Nanobody design against a 2OG-Fe(II) oxygenase

Target, a 2OG-Fe(II) oxygenase or one domain of it: MKAPLFEYPTYQYQIKDWEFKKKGLLKRIKEEKFVRTDLQTFETDRQTNKKSYLHYFQDLIKDELWEFVQEAQVTCSMTDVWTVRYQKGDHQTIHNHKSWGFTGILYVEYDPKVHTPTCFVAPWQDPRSDTTSLAYPQNVKEGTIFISPSYTLHFVHPNQVRKHRTIMSFDLLPKLPDHQSVS

Starting nanobody, numbered sequentially along the chain: QLQLVESGGGLVQAGGSLRLSCTASGFAYYMGWFRQGPGKEREFVASIFYRGGSTNYADSVKGRFTISRDNAKNTLYLQMNSLKSEDTAVYYCAATDAVSILVNVPRFDYDYWGKGTRVTVSS

A model of the two together, with the target as the first chain:
Amino acid sequence: MKAPLFEYPTYQYQIKDWEFKKKGLLKRIKEEKFVRTDLQTFETDRQTNKKSYLHYFQDLIKDELWEFVQEAQVTCSMTDVWTVRYQKGDHQTIHNHKSWGFTGILYVEYDPKVHTPTCFVAPWQDPRSDTTSLAYPQNVKEGTIFISPSYTLHFVHPNQVRKHRTIMSFDLLPKLPDHQSVS
Amino acid sequence: QLQLVESGGGLVQAGGSLRLSCTASGFAYYMGWFRQGPGKEREFVASIFYRGGSTNYADSVKGRFTISRDNAKNTLYLQMNSLKSEDTAVYYCAATDAVSILVNVPRFDYDYWGKGTRVTVSS
Repeated sequence: MKAPLFEYPTYQYQIKDWEFKKKGLLKRIKEEKFVRTDLQTFETDRQTNKKSYLHYFQDLIKDELWEFVQEAQVTCSMTDVWTVRYQKGDHQTIHNHKSWGFTGILYVEYDPKVHTPTCFVAPWQDPRSDTTSLAYPQNVKEGTIFISPSYTLHFVHPNQVRKHRTIMSFDLLPKLPDHQSVS
Repeated sequence: QLQLVESGGGLVQAGGSLRLSCTASGFAYYMGWFRQGPGKEREFVASIFYRGGSTNYADSVKGRFTISRDNAKNTLYLQMNSLKSEDTAVYYCAATDAVSILVNVPRFDYDYWGKGTRVTVSS
């Protein structure tokens, strides 16, 4: 029988009432300045501190984030949130975010027929093959939230179509509770 | 970025009641009340999570104070009954982005603070 030693902690949620929430979210995203640097093949507002949509975004995903903290058994704070837009030909090279904590991705404008979800690199070699293992979140659609350890290497394949691919990413930093008594 | 504005402070007789309000400019997962009496350190009074029923109180106010919130209005309330002279303080509204499974966090790191509203309880 299988005898697993480790579990890699990933979480996936679907936002309820997405069509209504999407419209409000896109309005707020448009208020931010997007830039493209020489080293990036996508547009982003990440350079702006204290995004105007931070509290709106937290309200929008509050129930899914609550479910996450209960399932993961963590106390956390959202320390950053930003938006990335991929035009035709845009991609993102392999990277991670931090050595600890969690990073989330919300798929805002996404068509599963023509777009590819974020690609993750397994932190171990597949013993059944002579190749590095790649994995994709399953059943991704607009309004999907995927949360993974911030140290997980990942990248985004080139967008092959004129239809925009837009995500919002956010960092969750674990916090220790201030009090020591929990009955 | 998140702004908190308290109101409802004033002078009240011992044994009386007073209701404080705090209007937030946006959503926060946790909101709470703190107070600072003359010559004292700021202390926790009460906190509430955005989902109803998850409240926490300092022992000194349990049974006398009731915290509540209206999420649609982003407004926090503190109903203070059976007031004592020891309740005389500046009351501060606080809020945090942190999400926690532990609701009893008196020293929880609050990110945003109001300017306070003064409550004076006279004999």

All structures and effects on binding were predicted by computer, and none was measured.

When Phe27→His and Arg51→Met were put into the binder, predicted affinity fell. Phe27, in CDR1, had rested against the target's helical Gln58, Asp59 and Lys62, with a backbone hydrogen bond to His55. Arg51, in CDR2, had formed a salt bridge with target Asp63 and leaned on Trp66. The mutant could not be placed reliably, so either the smaller, more polar ring or the lost charge could have been responsible. The starting design remained the current lead.

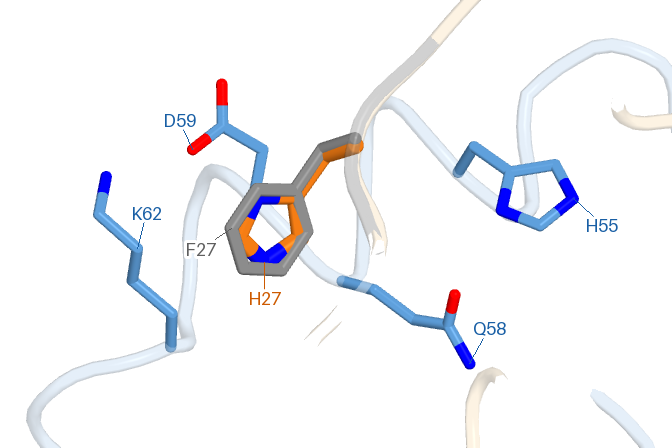
Phe27→His overlaid on the earlier pose, with the old side chain gray, the new one orange, and target His55, Gln58, Asp59 and Lys62 blue. These views use one predicted model apiece and draw its polar contacts as dashes; the text counts only contacts that most of the models share.

The mutant with Tyr29→Leu and Val99→Asp was dropped as a weaker predicted binder. Tyr29 had lain against target Lys62 and Leu65. Val99, in CDR3, had sat among target Leu65, Trp66 and Val69, hydrogen bonding backbone to backbone with Cys76. No dependable pose emerged. Burying a carboxylate in that hydrophobic patch was probably costly, though losing the ring at 29 may also have mattered.

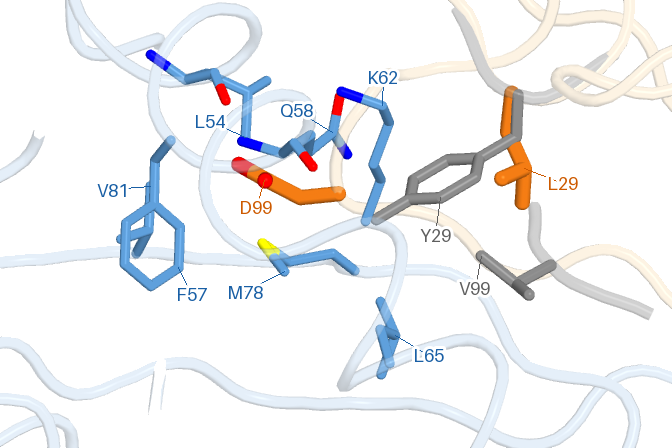
Val99→Asp and Tyr29→Leu overlaid on the earlier pose, with target Leu54, Phe57, Gln58, Lys62, Leu65, Met78 and Val81.

Once Arg51→Glu was introduced, binding was expected to decrease relative to the current lead. The mutant's position was uncertain, but an acid now stood where arginine had paired with target Asp63, making charge repulsion a likely cause. The change was discarded.

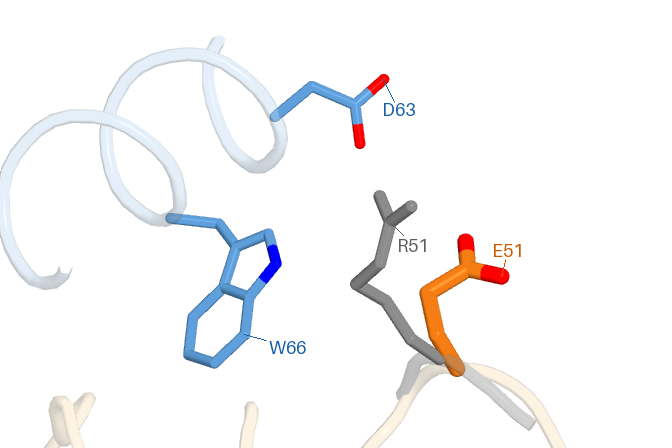
Arg51→Glu with target Asp63 and Trp66.

With Arg51→Asn and Val99→Ile, the binder was expected to bind more tightly, and this mutant became the current lead. Asn51 gave up the salt bridge to target Asp63 and only grazed Trp66, so that bridge was evidently dispensable here. Ile99 kept valine's contacts with target Leu65, Trp66 and Val69 and the backbone bond to Cys76. Its extra carbon may have filled the hydrophobic patch better, but neither change was tested alone.

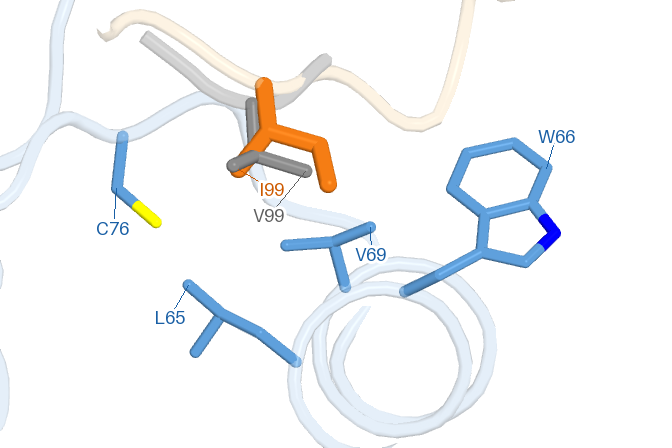
Val99→Ile with target Leu65, Trp66, Val69 and Cys76.

When Ser100→Arg went into CDR3, predicted affinity fell sharply. Serine had nestled against target Thr75 and hydrogen bonded to it. The mutant had no trustworthy pose and was set aside. Arginine was plausibly too long for a site so close to the target's loop.

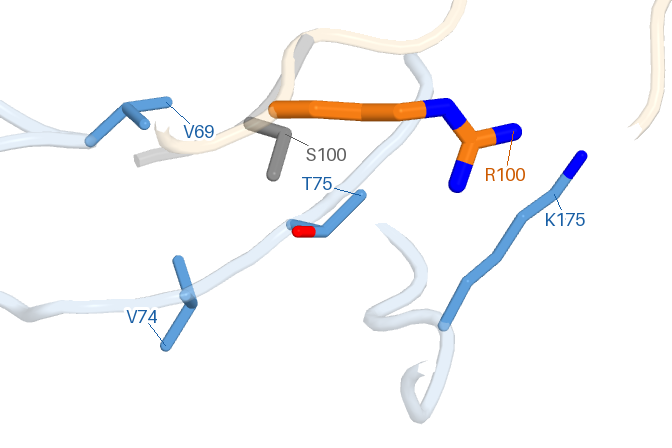
Ser100→Arg with target Val69, Val74, Thr75 and Lys175.

The mutant with Tyr50→Asp and Asp109→Ser was dropped, with much worse predicted binding. Tyr50, in CDR2, had lain along target Lys62 and hydrogen bonded to Asp63, whereas Asp109, in CDR3, had only brushed target Lys175. The new contacts could not be established. Trading an aromatic hydrogen bond donor for an acid beside target Asp63 was a possible cause, though the two changes were not separated.

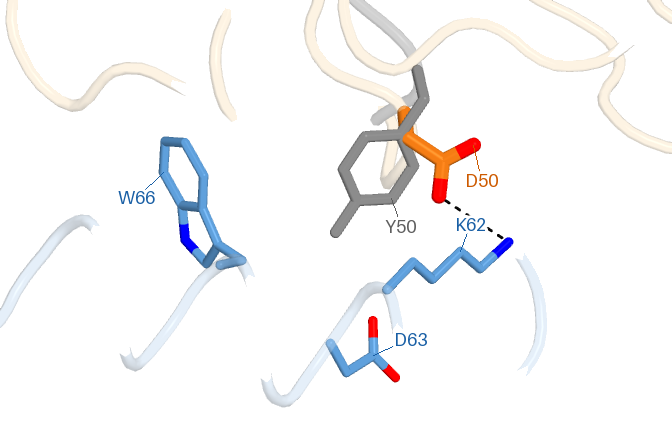
Tyr50→Asp with target Lys62, Asp63 and Trp66.

Once Pro106→Thr was made, binding was expected to decrease, and the current lead stood. The proline had no stable contact with the target, and threonine merely skimmed target Asp178. Elsewhere, binder Tyr50 gained contact with target Trp66, and binder Asp97 with target His55. However, binder Phe27 lost its backbone bond to target His55, and binder Tyr29 lost both its bond to the backbone of target Gln58 and its contact with Leu65. Proline's rigidity may have held CDR3 in a shape that let CDR1 seat well.

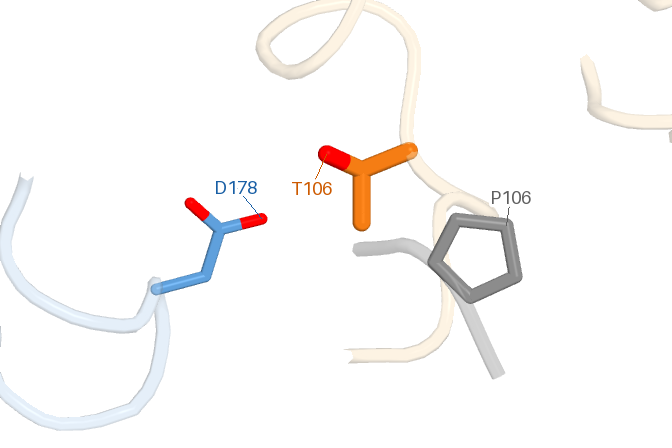
Pro106→Thr with target Asp178, the old binder overlaid on the new pose.

With Tyr112→Asn, the binder was expected to bind less tightly, so tyrosine stayed. This residue at the end of CDR3 had rested on target His55, while asparagine made no lasting contact. Binder Tyr29 also stopped packing against target Gln58. The short amide probably could not replace the reach and flat surface of the ring.

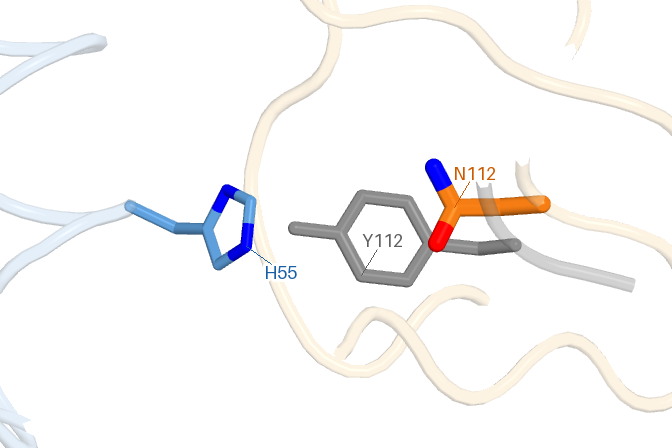
Tyr112→Asn with target His55.

When Phe27→Tyr and Ile101→Met were put in together, predicted affinity fell steeply, and neither was kept. Phe27 had fitted against target Gln58, Asp59 and Lys62, and Ile101, in CDR3, against target Val69, Gln70 and Gln73. No convincing pose was found. The added hydroxyl may have crowded the helix, or flexible methionine may have fitted less snugly than branched isoleucine.

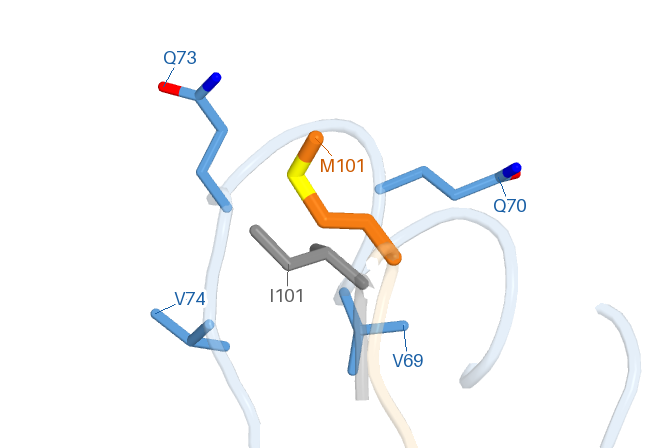
Ile101→Met with target Val69, Gln70, Gln73 and Val74.

The mutant combining Phe27→Ser, Arg107→Tyr and Tyr112→Thr was rejected, as it was predicted to bind far worse. Binder Arg107 had made no persistent contact, but the rings at 27 and 112 had both lain on the target helix, in the stretch from His55 to Lys62. The mutant's placement was unresolved. Small polar side chains presumably could not cover the same surface.

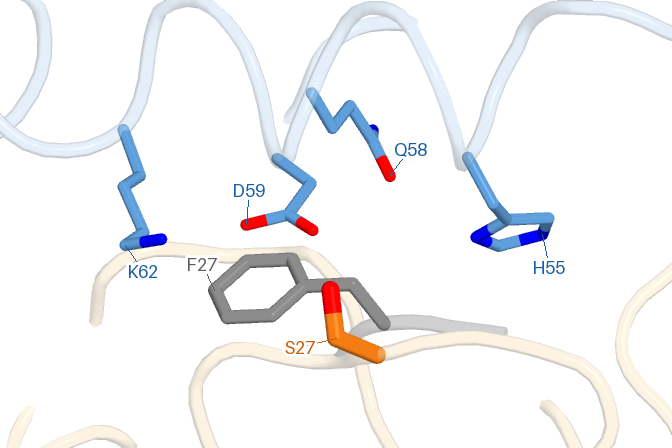
Phe27→Ser overlaid on the earlier pose, with target His55, Gln58, Asp59 and Lys62.

Once Tyr29→Trp, Val103→Pro and Asn104→Phe were introduced, binding was expected to increase, and all three passed into the current lead. Trp29 stayed against target Lys62 and Leu65 and hydrogen bonded to Gln58, whose backbone the tyrosine had bound. Val103 had only grazed target Trp66, and neither Pro103 nor Phe104 held a steady contact. Binder Tyr50 gained packing against target Trp66 while Ile99 lost it, and binder Ile101 gained a backbone bond to target Thr75 while Ser100 let go of that residue. The larger ring, a reshaped CDR3 or both could have accounted for the gain.

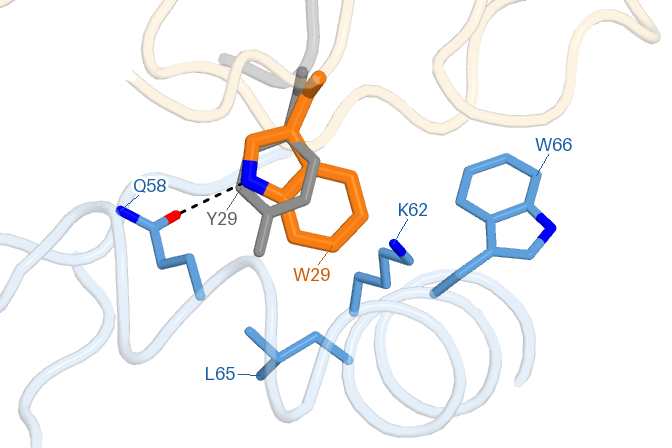
Tyr29→Trp with target Gln58, Lys62, Leu65 and Trp66.

With Ser100→Gly and Tyr112→Asp, the binder was expected to bind less tightly, and the pair was discarded. Gly100, like the serine before it, touched the target only lightly, while Asp112 lost the ring's contact with target His55. Binder Ile101 shifted from target Val69 and Gln73 to Trp66, and a salt bridge between binder Asp111 and target Lys175 disappeared. Both the missing ring and a more flexible loop may have contributed.

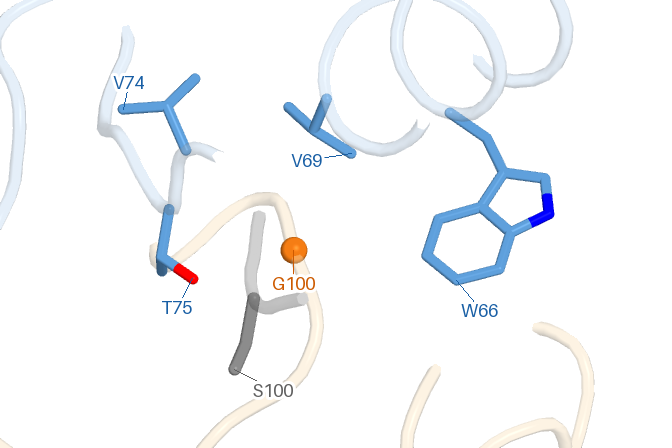
Ser100→Gly with target Trp66, Val69, Val74 and Thr75.

When Tyr30→Arg was put into CDR1, predicted affinity rose, and the mutant became the current lead. Neither residue engaged the target steadily, so direct contacts did not explain the gain. Binder Ser100 recovered its hydrogen bond and packing with target Thr75, while binder Ile101 gained contact with target Trp66 and lost its backbone bond to Thr75. This suggested an indirect effect on how CDR3 sat.

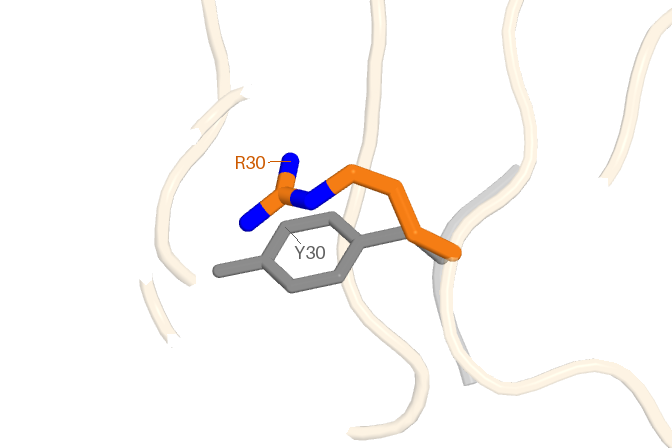
Tyr30→Arg, with no target residue near enough to be drawn.

The mutant with Tyr50→Lys, Ser100→Thr and Asp111→Tyr was dropped as a far weaker predicted binder. Each replaced residue had partners on the target: Tyr50 had lain against Lys62 and Trp66 and bonded to Asp63, Ser100 had bonded to Thr75, and Asp111 had paired with Lys175. With so much disturbed at once and no reliable pose, the loss could not be assigned to any one change.

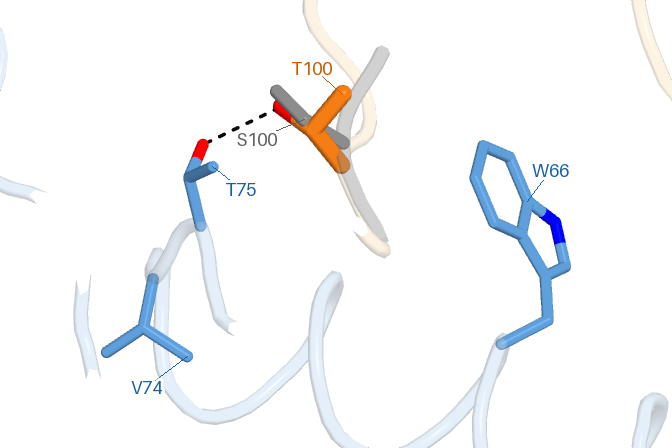
Ser100→Thr with target Trp66, Val74 and Thr75.

Once Trp29→His and Ala98→Tyr were made, binding was expected to decrease greatly, leaving the current lead in place. His29 scarcely reached target Gln58, Lys62 and Leu65, which tryptophan had engaged. Tyr98 kept alanine's contact with target Lys175 and spread onto Thr75, Cys76 and Ser77. Meanwhile binder Ile99 lost packing with target Cys76, binder Phe108 left target Asp178, and the salt bridge to target Lys175 passed from binder Asp111 to Asp109. Tyrosine's wider reach either failed to offset the smaller ring at 29 or itself disturbed the fit.

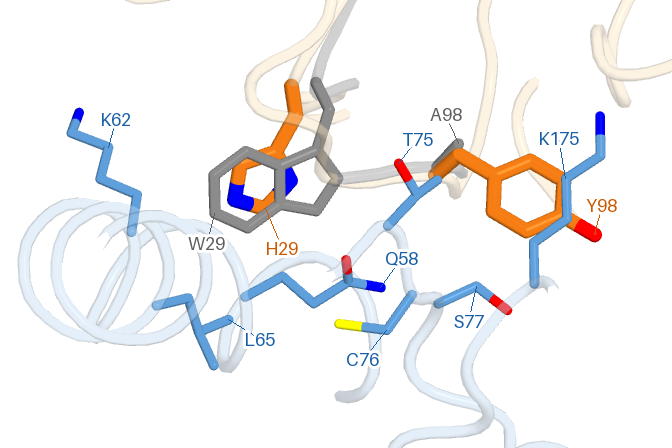
Ala98→Tyr and Trp29→His with target Gln58, Lys62, Leu65, Thr75, Cys76, Ser77 and Lys175.

With Phe27→His and Asp97→Thr, the binder was expected to bind much less tightly, and neither change was retained. Phe27 had covered target His55, Gln58, Asp59 and Lys62, while Asp97, in CDR3, had only glancing contact with target His55, Cys76 and Ser77. The mutant could not be positioned with confidence. The result agreed with a preference for phenylalanine's nonpolar ring at 27, although that position was never changed alone.

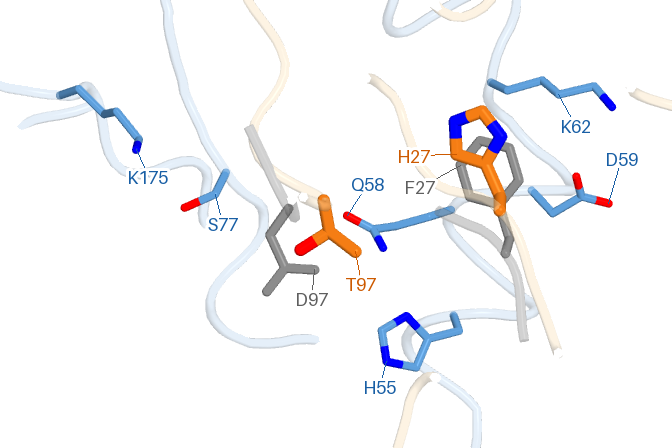
Phe27→His and Asp97→Thr with target His55, Gln58, Asp59, Lys62, Ser77 and Lys175.

When Asp97→Asn and Ile101→Leu were put into the binder, predicted affinity rose, and both joined the current lead. Asn97 remained peripheral, adding a light touch on target Gln58. Where Ile101 had packed only against target Trp66, Leu101 also reached Val69, Gln70, Gln73 and Val74 and made a backbone bond to Thr75. Binder Ser100 lost its hold on target Thr75, and binder Phe108 its contact with target Asp178. Leucine's shape may have better suited the junction of helix and loop, though removing the charge at 97 could also have helped.

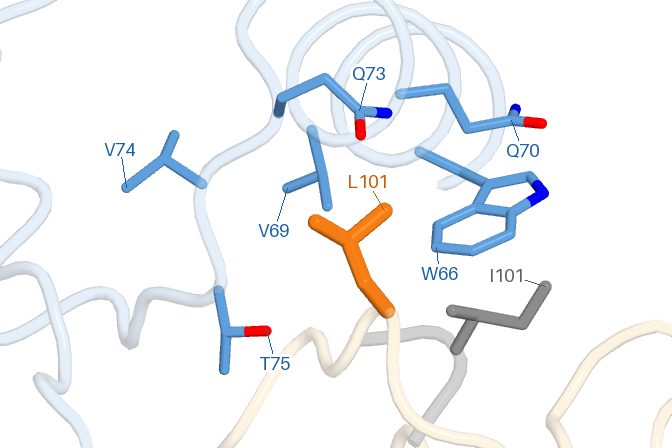
Ile101→Leu with target Trp66, Val69, Gln70, Gln73, Val74 and Thr75.

The mutant with Asn51→Ser and Tyr112→Glu was dropped, its predicted binding being far worse. Ser51 lost asparagine's faint contact with target Trp66, and Glu112 did not maintain tyrosine's packing against target His55. Loss of the ring fitted the other results at 112, although the serine or the new negative charge may have added to the cost.

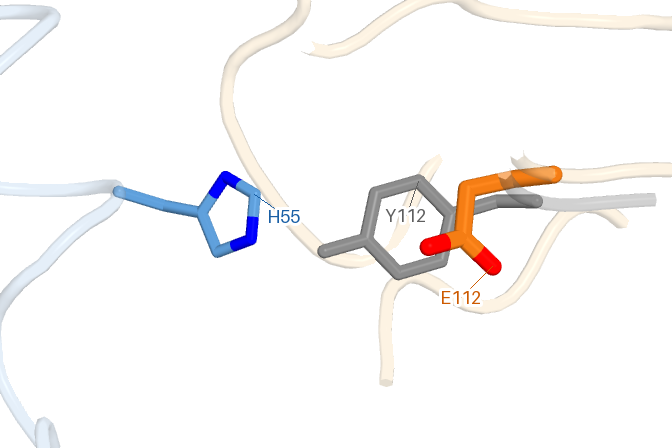
Tyr112→Glu with target His55.

The best design overall carried Tyr29→Trp, Tyr30→Arg, Arg51→Asn, Asp97→Asn, Val99→Ile, Ile101→Leu, Val103→Pro and Asn104→Phe. It was predicted to bind far better than the starting nanobody, with a confidently modelled interface.

Final sequence: QLQLVESGGGLVQAGGSLRLSCTASGFAWRMGWFRQGPGKEREFVASIFYNGGSTNYADSVKGRFTISRDNAKNTLYLQMNSLKSEDTAVYYCAATNAISLLPFVPRFDYDYWGKGTRVTVSS

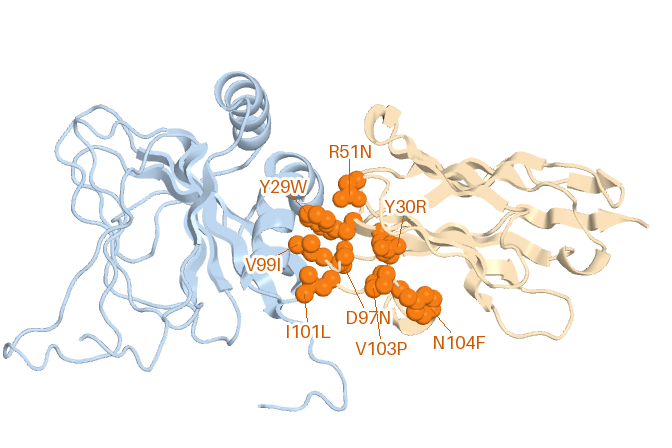
The final complex, with the target pale blue, the binder pale orange and the side chains that differ from the start as orange spheres.

The predictions favored aromatic side chains along the target's helical surface from His55 to Trp66. Binder Tyr112 and Leu2 covered target His55, while binder Phe27 bonded to it through the backbone and lay across target Gln58, Asp59 and Lys62. Binder Trp29 spanned target Gln58, Lys62 and Leu65, and binder Phe49 and Tyr50 met target Trp66, with the tyrosine also bonding to Asp63. Further along, the predictions favored branched aliphatic residues, binder Ile99 and Leu101, which packed around target Val69 and made backbone hydrogen bonds to Cys76 and Thr75 respectively. Small residues, Ala98 and Ser100, were retained beside them. Binder Arg30 and Pro106 were each preferred in a single-change comparison, apparently through indirect effects.

The predictions disfavored glutamate at binder position 51 near target Asp63, arginine at 100, and a nonaromatic polar residue in place of Tyr112. On the less certain evidence of combined changes, they also argued against replacing binder Phe27 or Tyr50, shrinking the side chain at 29, enlarging Ala98, or putting a charge at 99 into the target's hydrophobic patch.